# Shaping a helical minibinder against a Kurthia DUF1643 protein

The target is a DUF1643 domain-containing protein from Kurthia, and the sequence used may represent just one of its domains. The site runs along strands near its N-terminus and the neighboring loops, a surface that mixes charged, polar and hydrophobic side chains.

Target sequence: MARYPQNTFVDSIERDVIRIDGERHLLRYVLTLDNMESESEKTATVVHLHPMGAEQQYSDAMTNQMVRFLSKEDFQSISFVTLFPYHVPTATQLRELIVDPRLEEVMEKNRRFIHERLMNSDVFVLAWGDRPYYIPNRQFDEAFQYVMHLIQMWQKEKNVYVFRYSHAPSFTKNGQPDTPQKKVIEGILPIHT

Starting binder: MSIYRRISRALAPVLRALLRAGAPEEVLDAVRAGIHEASDLMLEEQDEEDFTEDGARRRRRRR

A model of the two together, with the target as the first chain:
């Protein structure tokens, strides 16, 4: 559990609660933060795998590293979207929601938020990493390929980046844009060219 | 737009000016606390408007 950086404040959270088989589950579609030190109008969005600990009161270590980097680059608005919007405490619960066909409407709504952020961000950073064991191949592939399809369809390659890391590649050996967990962000690299 | 979001946004240039002036940390922390409280009230207001059908209707909290 971590606090947000000192001059970073929550601007909005697009979230919801669903009930499956009598059990409540939290959804987080978009987390948007304001960098109050910036006078710029620059906006950045990061697409990662699924919501971590960051919420209204507290952040997490991975979110804070990304926020510190993007704030240092003078982005005023910093948003986080995810391939899967399920804000749940365990890998087992996450898998159960990911494979549940009753939640296709949730996934459609999540994709609309990703689309909106792609269209309205100056910088769009891909950072979802390799597929973890608890997410099946089909659902993972469908999720990231949708994002890649949007980028191509709307010709947004020039606005899309991956993180560059100290002593680590930007892409995994499976070709996925790596996530900053246990790595130090040094910059961003465009995906075009 | 929520009044609390307006307050939060209005405080941003105040915080920036104080940072530029090298204001004491005590003063910076007072302004930061105001921005945090405004953000919290904004999100409480949003939650009350977006309350799900599976819960009882909650009393609107505005303070």
């Amino acid at each position: 559990m971590a606090r947000y950086p000192q001059n970073t404040f929550v601007d909005s959270i697009e979230r919801d609660v669903i009930r499956i088989d009598g059990e409540r589950h939290l959804l987080r579609y978009v987390l948007t933060l304001d960098n109050m030190e910036s006078e710029s109008e620059k906006t950045a969005t990061v697409v990662h795998l699924h919501p971590m600990g960051a919420e209204q009161q507290y952040s997490d270590a991975m979110t804070n590293q990304m926020v510190r980097f993007l704030s240092k680059e003078d982005f005023q608005s910093i948003s986080f979207v995810t391939l899967f919007p399920y804000h749940v405490p365990t890998a087992t619960q996450l898998r159960e929601l990911i494979v549940d066909p009753r939640l296709e409407e949730v996934m459609e709504k999540n994709r609309r938020f990703i689309h909106e952020r792609l269209m309205n961000s100056d910088v769009f950073v891909l950072a979802w990493g390799d597929r973890p064991y608890y997410i099946p191949n089909r659902q993972f592939d469908e999720a990231f390929q949708y994002v890649m399809h949007l980028i191509q369809m709307w010709q947004k390659e020039k606005n899309v980046y991956v993180f560059r890391y100290s002593h680590a590649p930007s892409f995994t050996k499976n070709g996925q844009p790596d996530t900053p967990q246990k790595k130090v962000i040094e910059g961003i690299l465009p995906i075009h060219t | 737009m929520s009044i609390y979001r307006r307050i939060s946004r209005a405080l941003a240039p105040v915080l920036r000016a104080l940072l530029r002036a090298g204001a004491p940390e005590e003063v910076l922390d007072a302004v930061r606390a105001g921005i945090h409280e405004a953000s919290d009230l904004m999100l409480e207001e949003q939650d009350e408007e977006d309350f799900t059908e599976d819960g009882a209707r909650r009393r609107r909290r505005r303070r």

The binder is a 63-residue miniprotein that meets the site with two helices. All structures and outcomes here are predictions from a structural model, and none has been verified by experiment. Each candidate is made from, and compared with, the best design so far, called the baseline. Substitutions are always in the binder.

1. Arg20Leu removes a salt bridge from helix 1 to target Glu39, and Ser39Ala removes a hydrogen bond from helix 2 to the backbone of target Val10. The pair is predicted to be severely damaging. The model cannot place this candidate with confidence. Neither replacement can make the original polar interaction, though either loss could be responsible.

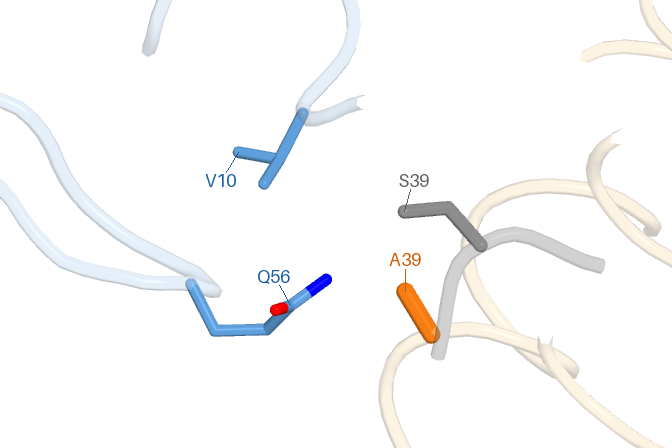
Ser39Ala near target Val10 and Gln56, with the old side chain in gray, the new one in orange and target residues in blue. In every panel, a dashed line is a polar contact in that particular model; only those that persist from model to model count as bonds in the text.

2. His36Phe changes a helix 2 residue that rests against target Phe9. This is expected to hurt, and no reliable binding arrangement emerges. Phenylalanine keeps an aromatic ring but lacks histidine's hydrogen-bonding nitrogens, so the position may need more than a flat surface.

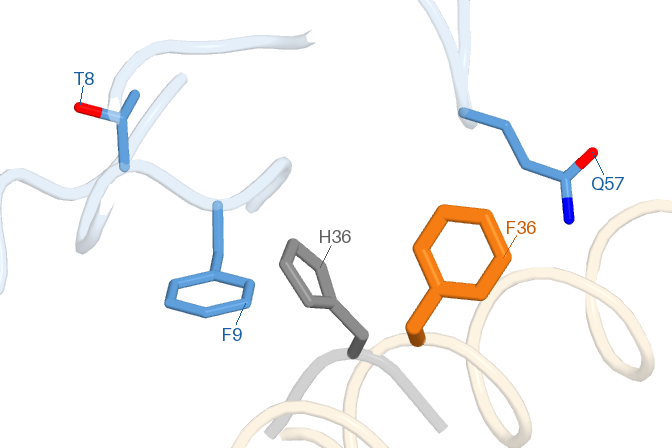
His36Phe with target Thr8, Phe9 and Gln57.

3. Arg9Gln replaces a helix 1 salt bridge partner of target Asp11, while Met42Leu alters a helix 2 residue that only grazes target Asp11 and Ser12. The combination is predicted to be advantageous and becomes the baseline. Gln9 has no consistent partner, and Leu42 just brushes target Gln56. Elsewhere, binder Arg16 gains a salt bridge to target Asp34 and a hydrogen bond to target Ser38. The benefit may therefore be indirect, arising from how helix 1 settles.

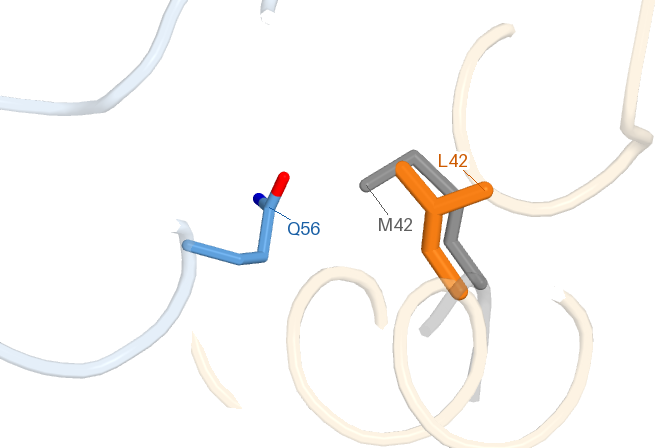
Met42Leu beside target Gln56, with the old binder laid onto the new pose.

4. Two helix 2 positions change: Asp29Glu, which lightly touches target Gln6, and Ser39Phe, where the serine now hydrogen bonds to target Gln56. They are expected to hurt badly, leaving the binder's placement uncertain. A bulky ring in place of a small hydroxyl group could crowd the interface, although the effect of Glu29 cannot be separated out.

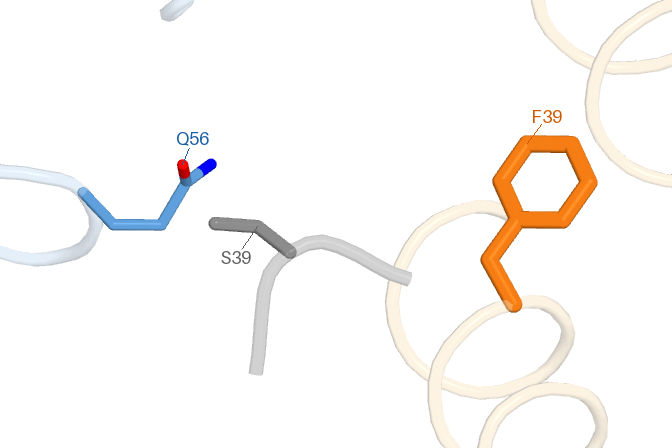
Ser39Phe near target Gln56, with the variant laid onto the earlier design's pose.

5. Leu42Met restores the original residue where leucine makes glancing contact with target Gln56. The reversal is predicted to be damaging. Methionine touches the same residue just as lightly, so the contacts offer no explanation. The comparison does suggest that Leu42 contributed to candidate 3's gain.

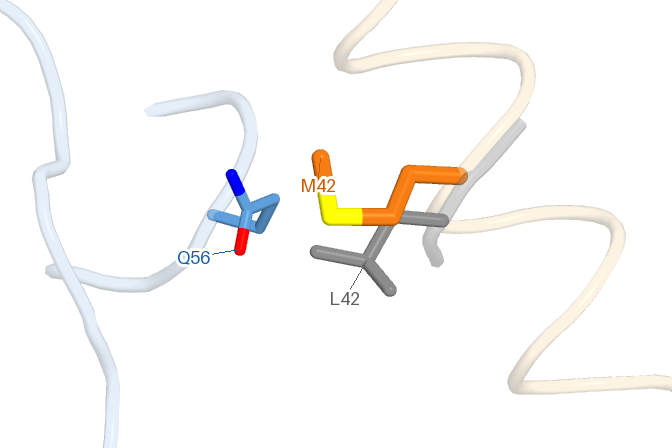
Leu42Met beside target Gln56.

6. Arg16Lys alters a well-connected helix 1 residue, which forms a salt bridge with target Asp34, hydrogen bonds to target Asn35 and Ser38, and lies against target Met36 and Gln76. It comes with Phe51Arg in helix 2, where the ring skims target Arg24. Together they are expected to hurt. The binder shifts, Lys16 keeps only the contact with target Met36, and Arg51 finds no lasting partner. Lysine probably cannot reproduce the several hydrogen bonds of arginine's branched tip, but a new positive charge near target Arg24 may also count against the pair.

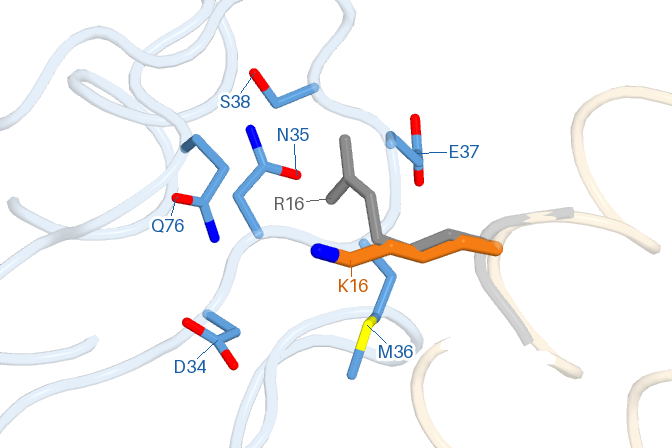
Arg16Lys with target Asp34, Asn35, Met36, Glu37, Ser38 and Gln76.

7. Leu15Phe enlarges a helix 1 residue lying on target Phe9 and Met36. Asp50Leu replaces a helix 2 residue that forms a salt bridge with target Arg15 and touches target Val17. This candidate is expected to help, and both substitutions are carried forward. In a shifted pose, Phe15 rests on target Met36, while Leu50 lies across target Arg15, Asp16 and Val17. Binder Ser8 and Ala12 now meet target Phe9, although binder Arg16 loses a hydrogen bond to target Ser38. Better nonpolar packing plausibly outweighs the lost polar contacts, but neither substitution can be credited alone.

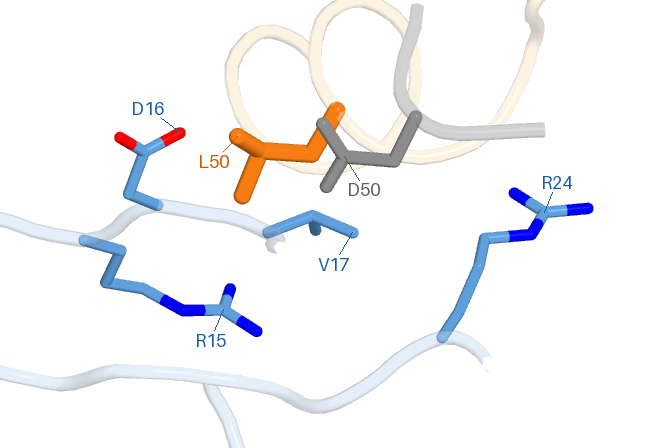
Asp50Leu with target Arg15, Asp16, Val17 and Arg24.

8. His36Asn changes a residue that, in this baseline, hydrogen bonds to the backbone of target Gln6 and Thr8. The model predicts it to be highly damaging. Asn36 makes only faint contact with target Phe9, the binder moves, and binder Arg5 loses its hold on target Asp11 and Ser12. Taken with candidate 2, this suggests that the position needs histidine's combination of ring shape and hydrogen bonding.

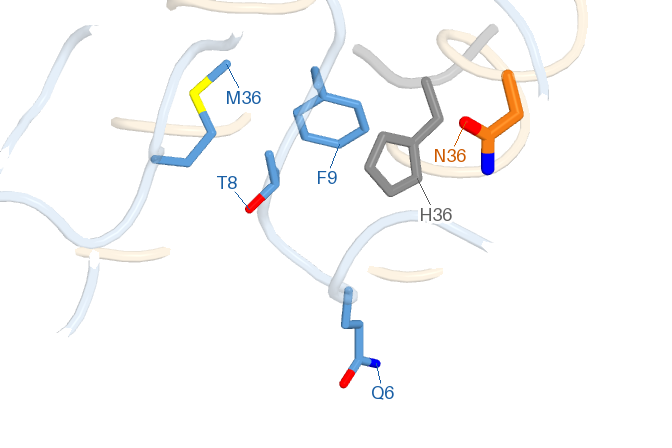
His36Asn with target Gln6, Thr8, Phe9 and Met36.

9. Phe51Val shrinks a side chain that now lies on target Val17 and Leu26. It is predicted to be tolerated, with no real change, and the baseline keeps Phe51. Val51 has no regular contact, and binder Leu50 loses touch with target Val17. Packing at this edge of the interface apparently contributes little.

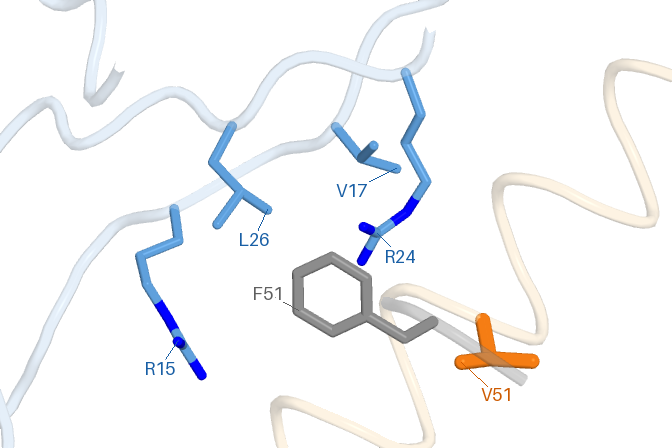
Phe51Val with target Arg15, Val17, Arg24 and Leu26.

10. Ser8Pro changes a helix 1 residue against target Phe9. Asp47Ala removes a helix 2 carboxylate that forms a salt bridge with target Arg15 and a hydrogen bond with target Gln56. The pair is expected to hurt greatly. Pro8 still meets target Phe9, but Ala47 hardly reaches either former partner, and binder Gln46 loses its hydrogen bond to the backbone of target Ile13. Proline may strain the helix, alanine gives up a polar anchor, and either could explain the decline.

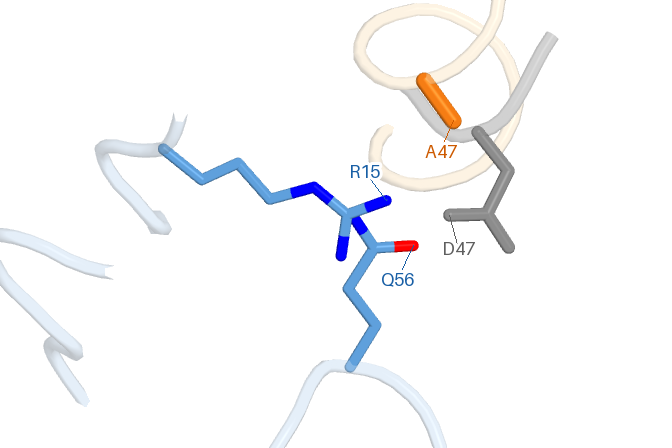
Asp47Ala with target Arg15 and Gln56.

11. Ala12Ile adds bulk where helix 1 meets target Phe9, and Leu43Lys puts a charge where helix 2 contacts target Val10, Gln56 and Gln57. The predicted effect is damaging. Ile12 additionally reaches target Asp34 and Met36, but Lys43 no longer touches target Val10, and the salt bridge from binder Arg5 to target Asp11 disappears. Isoleucine may push helix 1 out of position, or lysine may suit target Val10 poorly.

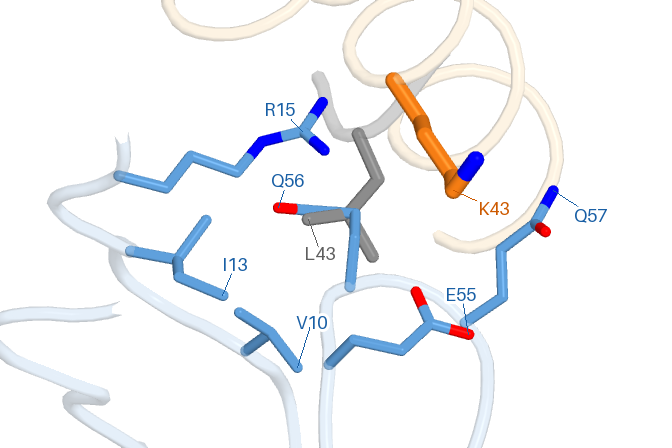
Leu43Lys with target Val10, Ile13, Arg15, Glu55, Gln56 and Gln57.

12. Ala12Trp, on its own, places the largest side chain where alanine sits against target Phe9. Expected to hurt severely, it yields no dependable pose. There is probably little room here, a reading that also fits the isoleucine in candidate 11.

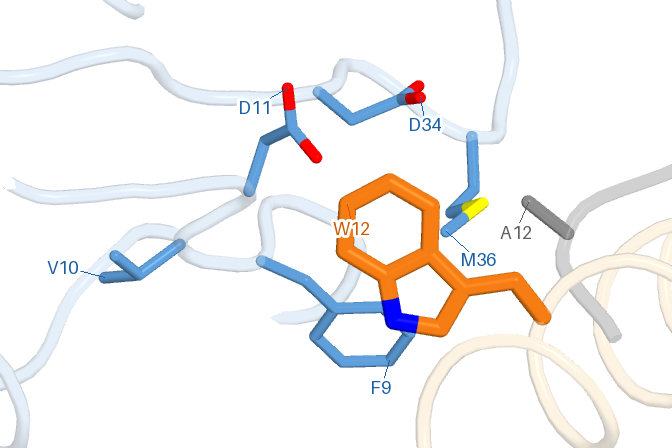
Ala12Trp with target Phe9, Val10, Asp11, Asp34 and Met36.

13. Leu42Met is tried in the current baseline, where leucine only skirts target Val10, Asp11 and Ser12. Here it is predicted to be advantageous, and Met42 enters the baseline. The methionine settles against target Val10 and Asp11, and binder His36 gains contact with target Phe9. The same substitution was unfavorable in candidate 5, so the shift in candidate 7 probably brought this strand within reach of the longer, flexible side chain. A substitution can be worth retesting after the pose changes.

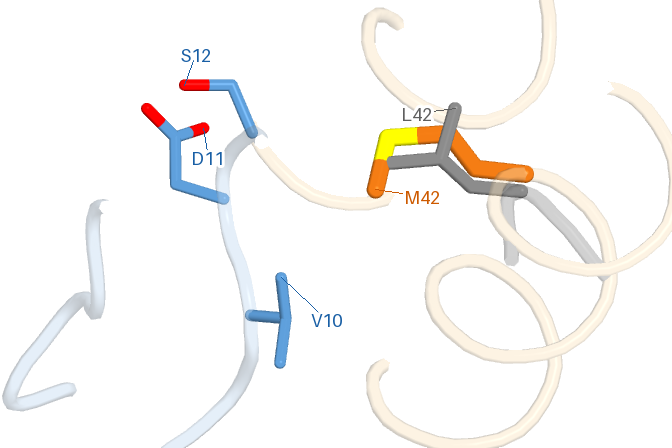
Leu42Met with target Val10, Asp11 and Ser12.

14. Arg5Glu reverses the charge of a helix 1 residue that grips target Asp11 through a salt bridge and a backbone hydrogen bond, and also touches target Ser12. This is expected to hurt considerably. Glu5 retains only marginal contact with both. Binder Met42 loses its packing, and the distant salt bridge from binder Asp54 to target Arg19 breaks. Repulsion from target Asp11 likely unsettles the wider interface.

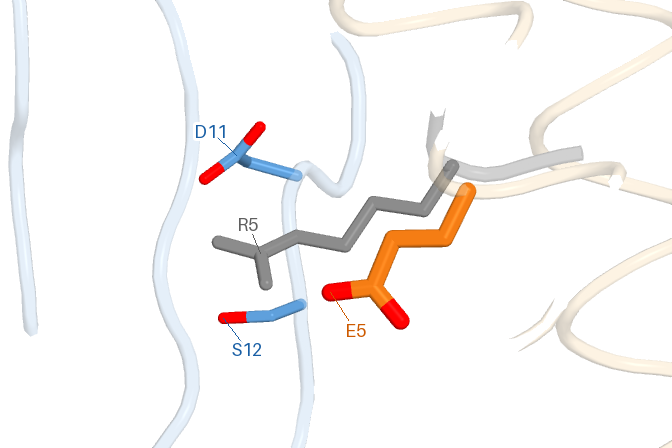
Arg5Glu with target Asp11 and Ser12.

15. Leu19Val shortens a helix 1 residue against target Glu37, and Ile35Ser replaces a helix 2 residue that covers target Phe9 and Met36. The two are predicted to be very damaging. The binder adopts a different pose, with Val19 grazing target Asn7 and Ser35 hydrogen bonding to target Gln56. Losing hydrophobic cover over target Phe9 and Met36 is a plausible cause, though the shorter Val19 may share responsibility.

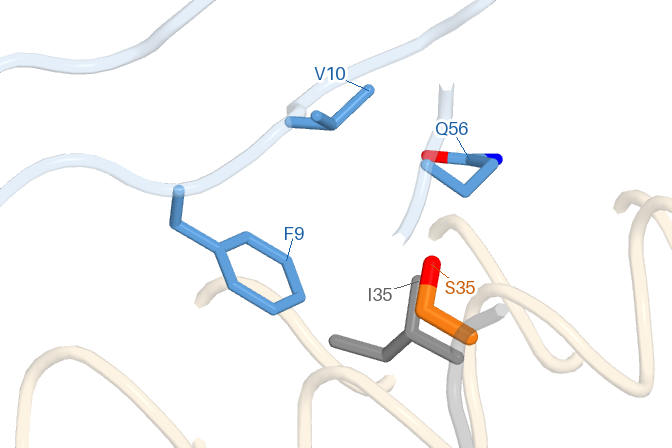
Ile35Ser with target Phe9, Val10 and Gln56, the old binder laid onto the new pose.

The best design overall is candidate 13. It carries Arg9Gln, Leu15Phe and Asp50Leu, with position 42 back at its original methionine. It is predicted to be far better than the starting binder, and its interface is modelled with confidence.

Final binder: MSIYRRISQALAPVFRALLRAGAPEEVLDAVRAGIHEASDLMLEEQDEELFTEDGARRRRRRR

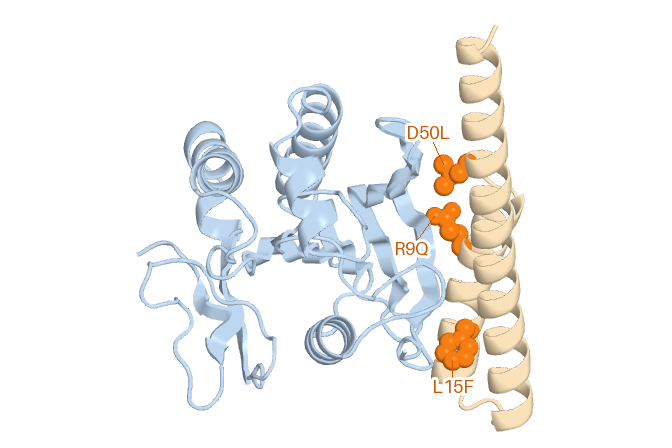
The whole final complex, with the target in pale blue, the binder in pale orange and side chains that differ from the start as orange spheres.

For this target, the predictions favor close packing around its Phe9 and Met36. Binder Phe15 and Ile35 supply hydrophobic bulk, position 12 stays small, and His36 offers a ring that also hydrogen bonds. A small, polar Ser39 reaches the target backbone. Along the strand, binder Met42, Leu43 and Leu50 provide nonpolar contact, although the preference at position 42 depends on the pose and position 51 tolerates a smaller residue.

Around this packing, the predictions favor complementary charges: binder Arg5 with target Asp11, binder Arg16 with target Asp34, binder Arg20 with target Glu39, and binder Asp47 with target Arg15. Of these, only Arg5 was tested alone. The clearest things to avoid are a negative charge at binder position 5, a large side chain at 12, and phenylalanine or asparagine at 36. The paired substitutions also argue, less firmly, against proline in helix 1, bulk at 39 and a small polar residue at 35.